Nanobody substitutions against a bacterial clan AA aspartic protease

Target, a bacterial clan AA aspartic protease or one domain of it: MGLTYAEIELANAGEIYLAQRGYMIPENIKRKTVKALVDSAYMLAINEQIKDELNLLKVDEQLAELADGSKIKLEIVGPVEVRFENRRANVDAMVLPGDSEVLLGAVPLEELDVVILPSEQRLVVNPASPDIAKKSLK

Starting binder, a nanobody (VHH): QVQLVESGGGLVQVGGSLRLSCVVSGSVGSIRITGWYRQAPGKRREMVADILRFGILFYAGSVKGRFTISRDNAKKTSYLQMNNVKPEDTGVYYCRLKSESLYWGQGTQVTVSS

Co-folded model of the target and the binder:
């Protein structure tokens, strides 16, 4: 079974907000379309290049354990607007070192209300609710 | 060809411990993610723990603090140490490897009994 990738568009949700309030020209909002590895890991993960290109700001940090028993600090940046087809979600992202590929994890997948079709190696909008995202209210 | 073989599953008492192993055989390219997933009856397969490139560890919230993922690169083996197990940990545990393709093991049953 091969890997599932999805094309997603990432943007700085803070800049979108500023543009909506008239503090920023909408054409200046940084956006980037990336090929994300779909993974049910915890959250959206990006790399340092994308953080810089989208002008994303640190909002938190997280200690991550390494396999050799040591620890590193990873930045949490955001908010990031993630778009996939007719779905949109605002999430924070963990910044992975180096040229790490973008991971589209469980949190953004749930927020977008999308379904992984592993046998087809595809991410699709939830076919039970194609026009509007259906989310749990718990 | 690449094969992933799990071992170490079985019956374990609530609060007990169990160690799962996954041996990779064959020639695989650059490993991007090594991990463990599980599937409980009637539920979707879910992530338990991953080792990313550069050795960064992720855990599902439900297992954080109780389970530990590790690997031995010389033996081409990953491990899932399960401590303080709960009934909701019952399920089939699969090792997973992402490189240029996605590889899964056949799964090993873990049953937590009271």
């Amino acid at each position: 079974m091969g890997l599932t990738y999805a094309e997603i568009e990432l943007a700085n949700a803070g800049e979108i907000y500023l543009a909506q309030r008239g503090y920023m020209i909408p054409e200046n909002i940084k956006r980037k379309t990336v090929k994300a590895l779909v993974d049910s890991a915890y959250m959206l993960a990006i790399n340092e290049q994308i953080k810089d290109e989208l002008n994303l700001l640190k909002v938190d940090e997280q200690l991550a354990e390494l396999a050799d028993g040591s620890k590193i600090k990873l930045e949490i940046v955001g908010p990031v607007e993630v778009r996939f087809e007719n779905r949109r979600a605002n999430v924070d992202a963990m910044v992975l070192p180096g040229d790490s590929e973008v991971l589209l994890g469980a949190v953004p997948l749930e927020e977008l209300d999308v379904v992984i079709l592993p046998s087809e190696q595809r991410l699709v909008v939830n076919p039970a609710s194609p026009d509007i995202a259906k989310k749990s209210l718990k | 060809q690449v094969q992933l073989v799990e071992s170490g599953g079985g019956l374990v008492q609530v609060g007990g411990s169990l160690r799962l192993s996954c041996v990779v055989s064959g020639s695989v390219g650059s490993i991007r993610i090594t991990g463990w997933y599980r599937q409980a009856p009637g539920k979707r397969r879910e992530m338990v723990a991953d080792i990313l490139r550069f050795g960064i560890l992720f855990y599902a919230g439900s297992v954080k603090g109780r389970f530990t993922i590790s690997r031995d690169n010389a033996k081409k083996t990953s491990y899932l140490q399960m401590n303080n197990v709960k009934p909701e940990d019952t399920g089939v545990y699969y090792c997973r490897l992402k490189s240029e393709s996605l590889y899964w093991g056949q799964g090993t049953q873990v049953t937590v009994s009271s």

In the starting complex, the binder's CDR2 pairs backbone to backbone with target Glu65 and Ala67 and covers a hydrophobic patch around target Leu66 and Pro97. CDR3 lies along the target's N-terminus and, with framework residues, meets the loop bearing target Asp39, while CDR1 reaches target Tyr5 and Glu101. Numbering is sequential along each chain and follows no antibody scheme. All structures and binding outcomes here are computed, not measured.

1. Ile33Ser versus the starting design: the predicted advantage goes to the variant. In CDR1, Ile33 only grazes target Asp39, and serine has no lasting contact. Binder Tyr37 gains packing against target Ala41, while binder Leu52 loses target Leu96. These small exchanges do not clearly explain the gain. Ser33 is carried forward.

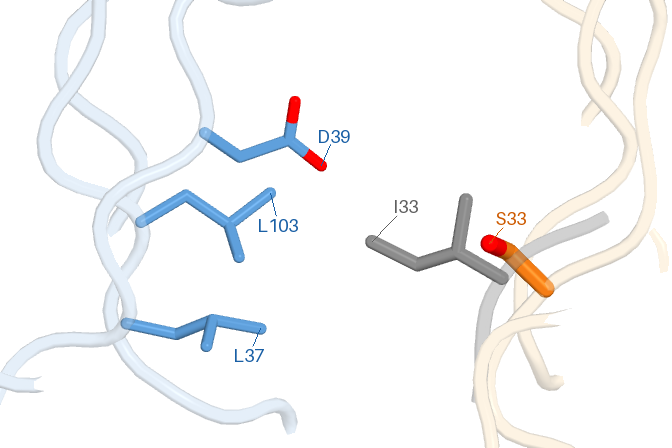
Ile33Ser, with the old side chain in gray, the new one in orange and target Leu37, Asp39 and Leu103 in blue. Only one of the repeated predictions is pictured each time, with dashes for its possible hydrogen bonds; a bond that most other predictions lack is treated as absent in the text.

2. When Ile56Met/Leu102Ile is modeled, the complex is destabilized relative to the best design so far. In CDR2, Met56 keeps isoleucine's contacts with target Leu66 and Pro97 and adds Ile72, Leu74 and Leu96. In CDR3, Ile102 retains the backbone hydrogen bond to target Met1 and the packing against Leu3. Binder Tyr37 loses target Ala41. Wider hydrophobic contact is evidently not enough, though neither substitution can be blamed alone. Both are dropped.

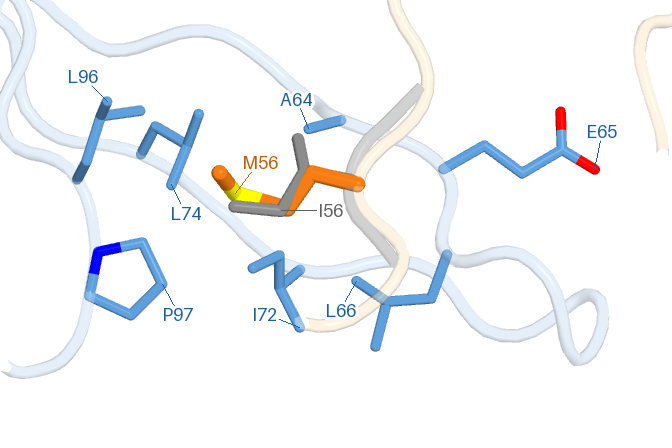
Ile56Met with target Leu66, Ile72, Leu74, Leu96 and Pro97.

3. The binder receives Lys98Ile, and predicted binding declines. Lys98, in CDR3, lies against target Leu3 and Leu37 and forms a salt bridge with Asp39. Isoleucine touches target Leu3 and Ser40 but cannot pair with a charge, and other binder contacts with target Ala41 and Tyr42 disappear. The lost bridge probably matters more than a new hydrogen bond from binder Arg96 to the target's Asp39 backbone. Lys98 stays.

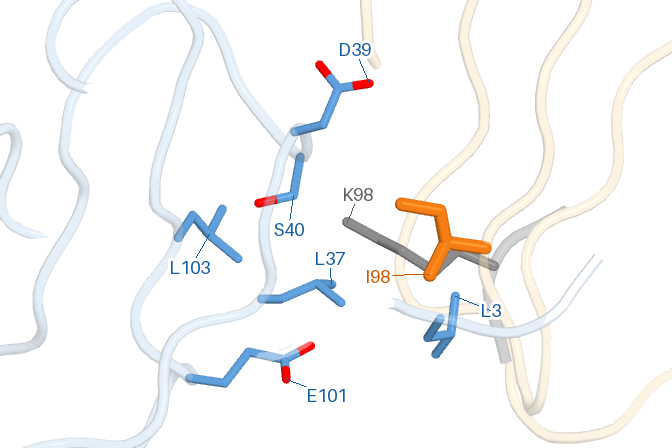
Lys98Ile with target Leu3, Leu37, Asp39 and Ser40.

4. With Arg32His/Asp50Tyr, the complex is expected to form far less readily. The variant cannot be placed reliably, so only the old contacts offer clues. Arg32, in CDR1, touches target Leu3, hydrogen-bonds to Tyr5 and pairs with Glu101; Asp50, in CDR2, packs against and hydrogen-bonds to target Tyr42. Histidine is shorter and mostly neutral, and tyrosine is much bulkier than aspartate, so either could be responsible. Neither is kept.

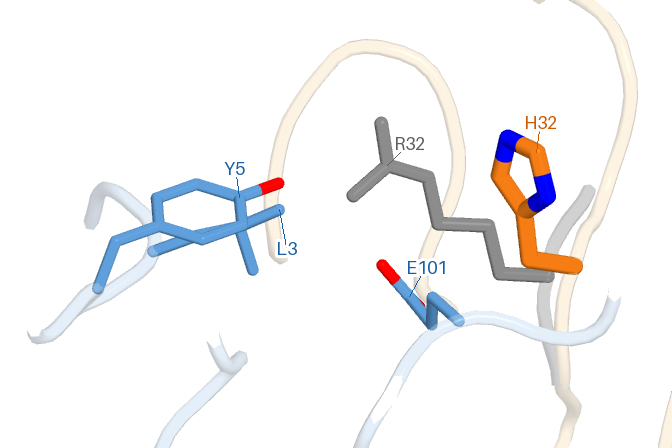
Arg32His overlaid on the earlier design's pose, with target Leu3, Tyr5 and Glu101.

5. Asp50Leu/Leu57Phe versus the best design so far: the variant is at a large predicted disadvantage. No dependable binding arrangement emerges. Leucine cannot reproduce the side-chain hydrogen bonding available to Asp50 beside target Tyr42. Also in CDR2, Leu57 bonds to the backbone of target Glu65 and lies along Glu65, Leu66 and Ala67, where a rigid ring might fit poorly. The effects cannot be separated, and the pair is discarded.

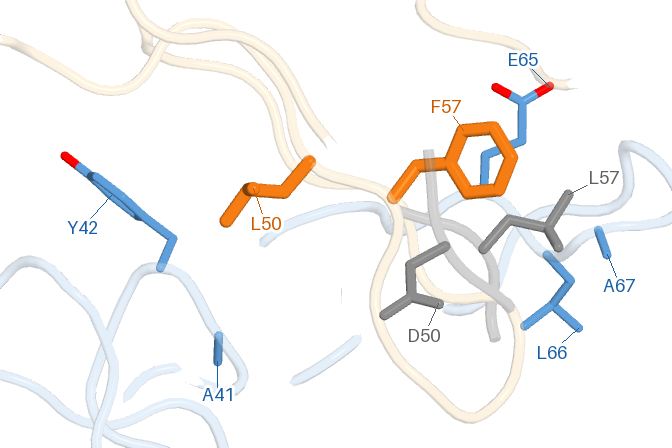
Asp50Leu/Leu57Phe with target Ala41, Tyr42, Glu65, Leu66 and Ala67.

6. When Lys98Tyr is modeled, the complex is strongly destabilized. The binder's position becomes uncertain, leaving tyrosine's contacts unknown. Like isoleucine, it removes the charge that pairs with target Asp39, and its ring may also crowd the space by target Leu3 and Leu37. Lys98 is retained.

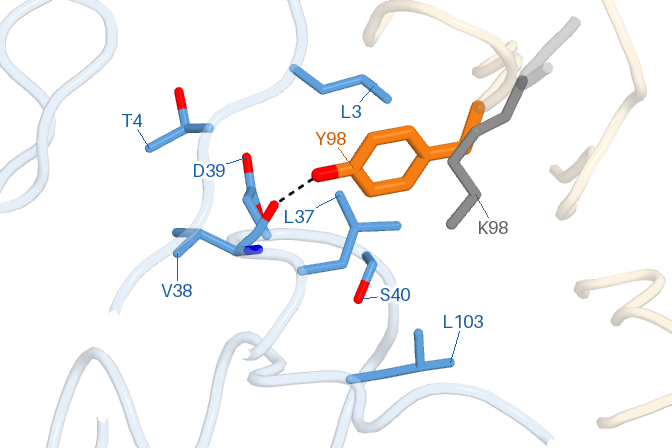
Lys98Tyr with target Leu3, Leu37, Val38 and Asp39.

7. The substitution is Leu102Val, and predicted binding is essentially unchanged. Valine keeps the backbone hydrogen bond to target Met1 but no longer packs against Leu3, suggesting that this side-chain contact contributes little in the current pose. The best design so far keeps Leu102.

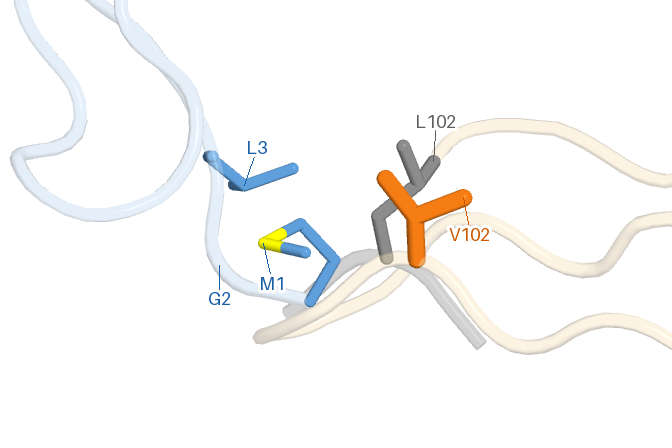
Leu102Val with target Met1, Gly2 and Leu3.

8. If the binder takes Glu100Ala, the complex is predicted to form more readily. Glu100, in CDR3, only brushes target Leu3, and alanine makes no consistent contact, but the binder shifts. Framework Arg44, Arg45 and Met47 now meet target Pro118, Met1 and Tyr42, respectively. Binder Arg32 gives up its bonds to target Tyr5 and Glu101, and binder Tyr37 leaves target Ala41. The gain may come from the new framework packing, or from removing a negative charge from a binder facing an acidic site. Ala100 is carried forward.

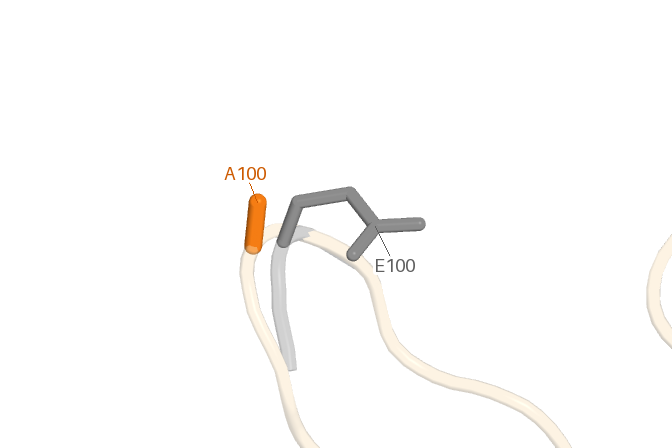
Glu100Ala, with the old binder overlaid on the new pose and no target residue near enough to draw.

9. Leu102Phe versus the best design so far: the prediction heavily favors the existing design. Leu102 now rests against target Gly2 and Leu3, whereas the variant has no trustworthy pose. Since the smaller valine is tolerated in the earlier pose, excess bulk beside the target's N-terminus is a plausible cause. Leucine stays.

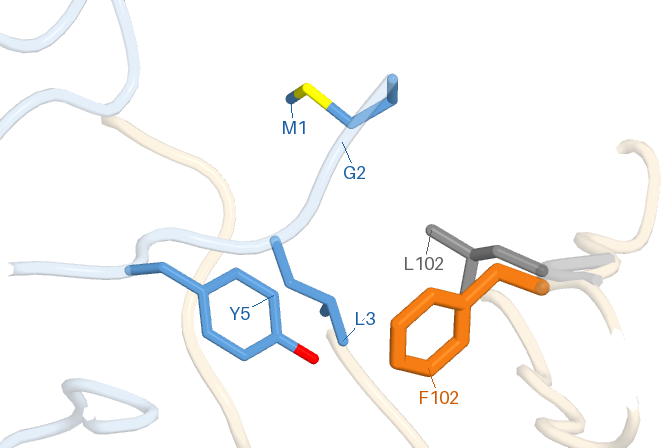
Leu102Phe overlaid on the earlier design's pose, with target Met1, Gly2, Leu3 and Tyr5.

10. When Arg53Met is modeled, the complex is about as stable as before. Arg53, in CDR2, forms a salt bridge with target Asp99, while methionine only skims Asp99 and Ser100. Binder Arg32 takes up a salt bridge with target Asp99 and a hydrogen bond to its backbone, which may compensate. The substitution is not adopted.

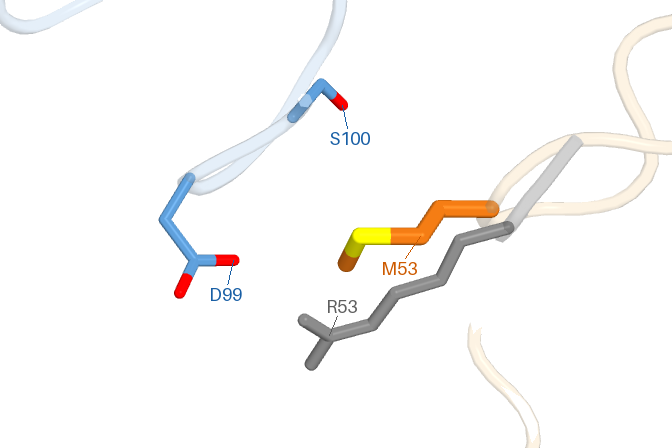
Arg53Met with target Asp99 and Ser100.

11. The binder receives Phe54Asn/Gly55Ile, and predicted binding falls sharply. In CDR2, Phe54 covers target Pro97 and Gly98; asparagine loses both and scarcely reaches Ala67. Ile55 preserves glycine's backbone hydrogen bond to target Ala67. The binder shifts, regaining contacts with target Tyr5, Ala41 and Leu96 but losing framework packing against Pro118, Met1 and Tyr42. Losing the ring, or glycine's backbone freedom, could account for this. Both substitutions are dropped.

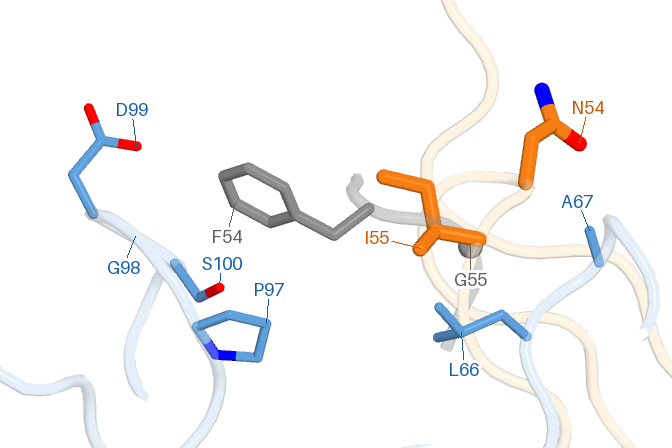
Phe54Asn/Gly55Ile with target Leu66, Ala67, Pro97 and Gly98.

12. With Arg53Glu, the complex is expected to form less readily. The salt bridge to target Asp99 gives way to two neighboring negative charges, and framework Trp104 loses its packing against target Met1. Because neutral methionine is tolerated here, repulsion is a likelier cause than the missing bridge alone. Arg53 remains.

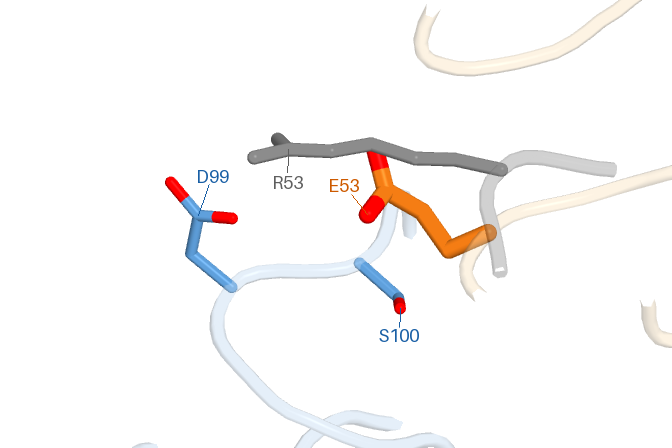
Arg53Glu with target Asp99 and Ser100.

13. Leu57Ile/Arg96Ile versus the best design so far: the predicted advantage lies with the variant. Ile57 keeps the backbone bond to target Glu65 and the packing from Glu65 to Ala67. In CDR3, Ile96 touches target Leu3 as arginine does, while binder Lys98 gains a hydrogen bond to target Tyr5 and a salt bridge with Glu101. Arg96 has already lost its initial bridge to target Asp39, so a nonpolar residue may suit that spot, but neither substitution is tested alone. Both are carried forward.

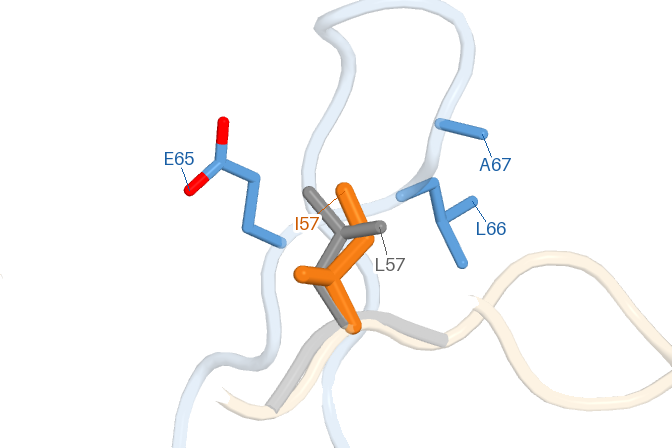
Leu57Ile with target Glu65, Leu66 and Ala67.

14. When Ile56Leu is modeled, the stability of the complex is little affected. The side chain trades target Leu66 and Pro97 for Leu74, and binder Ile57 loses its backbone bond to target Glu65 and its packing against Leu66. The contacts do not explain why this costs so little. Ile56 stays.

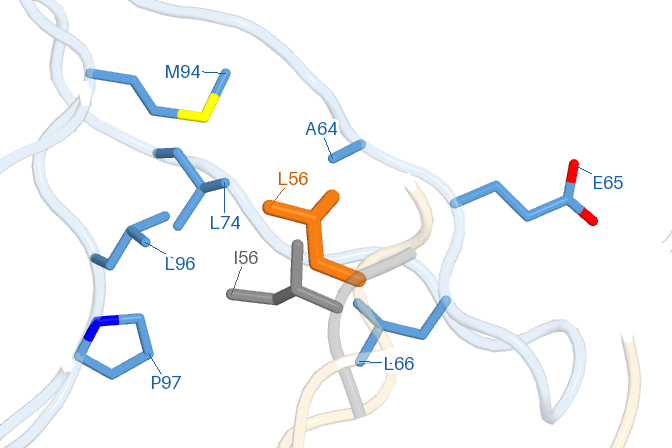
Ile56Leu with target Glu65, Leu66, Leu74 and Pro97.

15. The substitutions are Ser33Ile/Phe54Tyr, and predicted binding improves. Where Phe54 now contacts only target Pro97, Tyr54 covers Pro97 and Gly98 and hydrogen-bonds to Asp99. Ser33 has no persistent contact, and the restored isoleucine lightly touches target Leu3, Leu37 and Glu101. Elsewhere the binder gains packing against target Tyr42 and Leu103 and sheds contacts with Met43, Leu3 and Tyr5. Adding a hydroxyl while keeping the ring is an attractive explanation, although Ile33 may contribute. Both are kept.

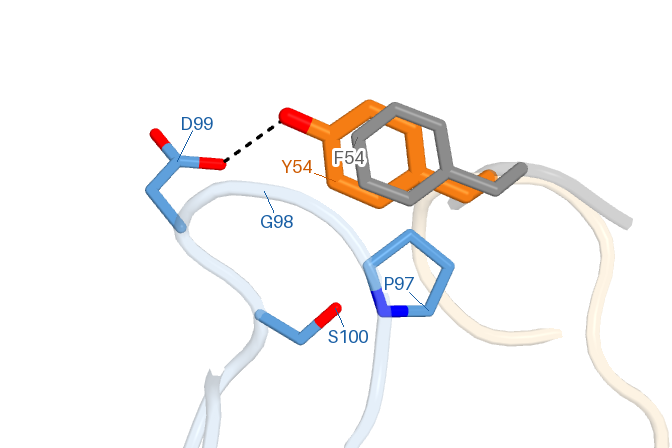
Phe54Tyr with target Pro97, Gly98, Asp99 and Ser100.

16. If the binder takes Gly55Asn/Leu102Tyr, the complex is predicted to form much less readily. No reliable pose is found. Tyrosine puts a ring where Leu102 meets target Gly2 and Leu3, echoing Leu102Phe, but asparagine could also disturb the loop where Gly55 bonds to target Ala67. Neither is adopted.

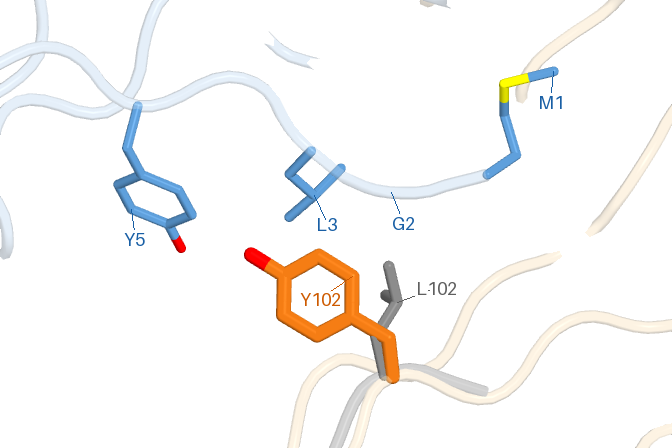
Leu102Tyr overlaid on the earlier design's pose, with target Met1, Gly2, Leu3 and Tyr5.

The best design overall is variant 15, which differs from the start by Phe54Tyr/Leu57Ile/Arg96Ile/Glu100Ala, position 33 having returned to isoleucine. Its predicted binding is far better than the starting design's, and its interface is modeled with confidence.

Final sequence: QVQLVESGGGLVQVGGSLRLSCVVSGSVGSIRITGWYRQAPGKRREMVADILRYGIIFYAGSVKGRFTISRDNAKKTSYLQMNNVKPEDTGVYYCILKSASLYWGQGTQVTVSS

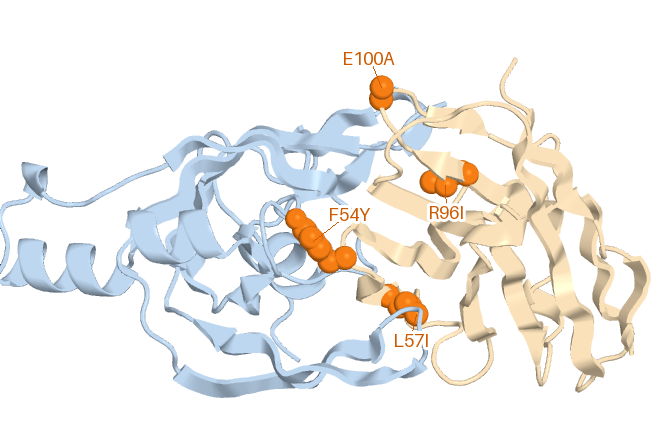
The final complex, with the target in pale blue, the binder in pale orange and side chains that differ from the start as orange spheres.

The predictions favor a binder whose CDR2 carries much of the interface. Gly55 and Ile57 pair with the target backbone at Ala67 and Glu65, and a branched aliphatic residue at 56 meets the hydrophobic patch. An aromatic at 54, tyrosine in the best design, covers target Pro97 and Gly98, while binder Asp50 and Phe58 engage target Tyr42. Position 53 can be positive or neutral opposite target Asp99.

In CDR3, they favor alanine at 100, leucine or valine at 102, and isoleucine at 96 in company with Ile57. Lysine is preferred at 98, although it has no steady contact in the final model. Framework Tyr37, Arg44, Arg45, Met47 and Trp104 extend the interface over the target's N-terminus, Asp39 loop and Pro118. The predictions argue against a negative charge at 53, isoleucine or tyrosine at 98, and aromatic bulk at 102. Replacing Asp50 or Gly55, or removing the ring at 54, also looks risky, though that evidence comes only from paired substitutions.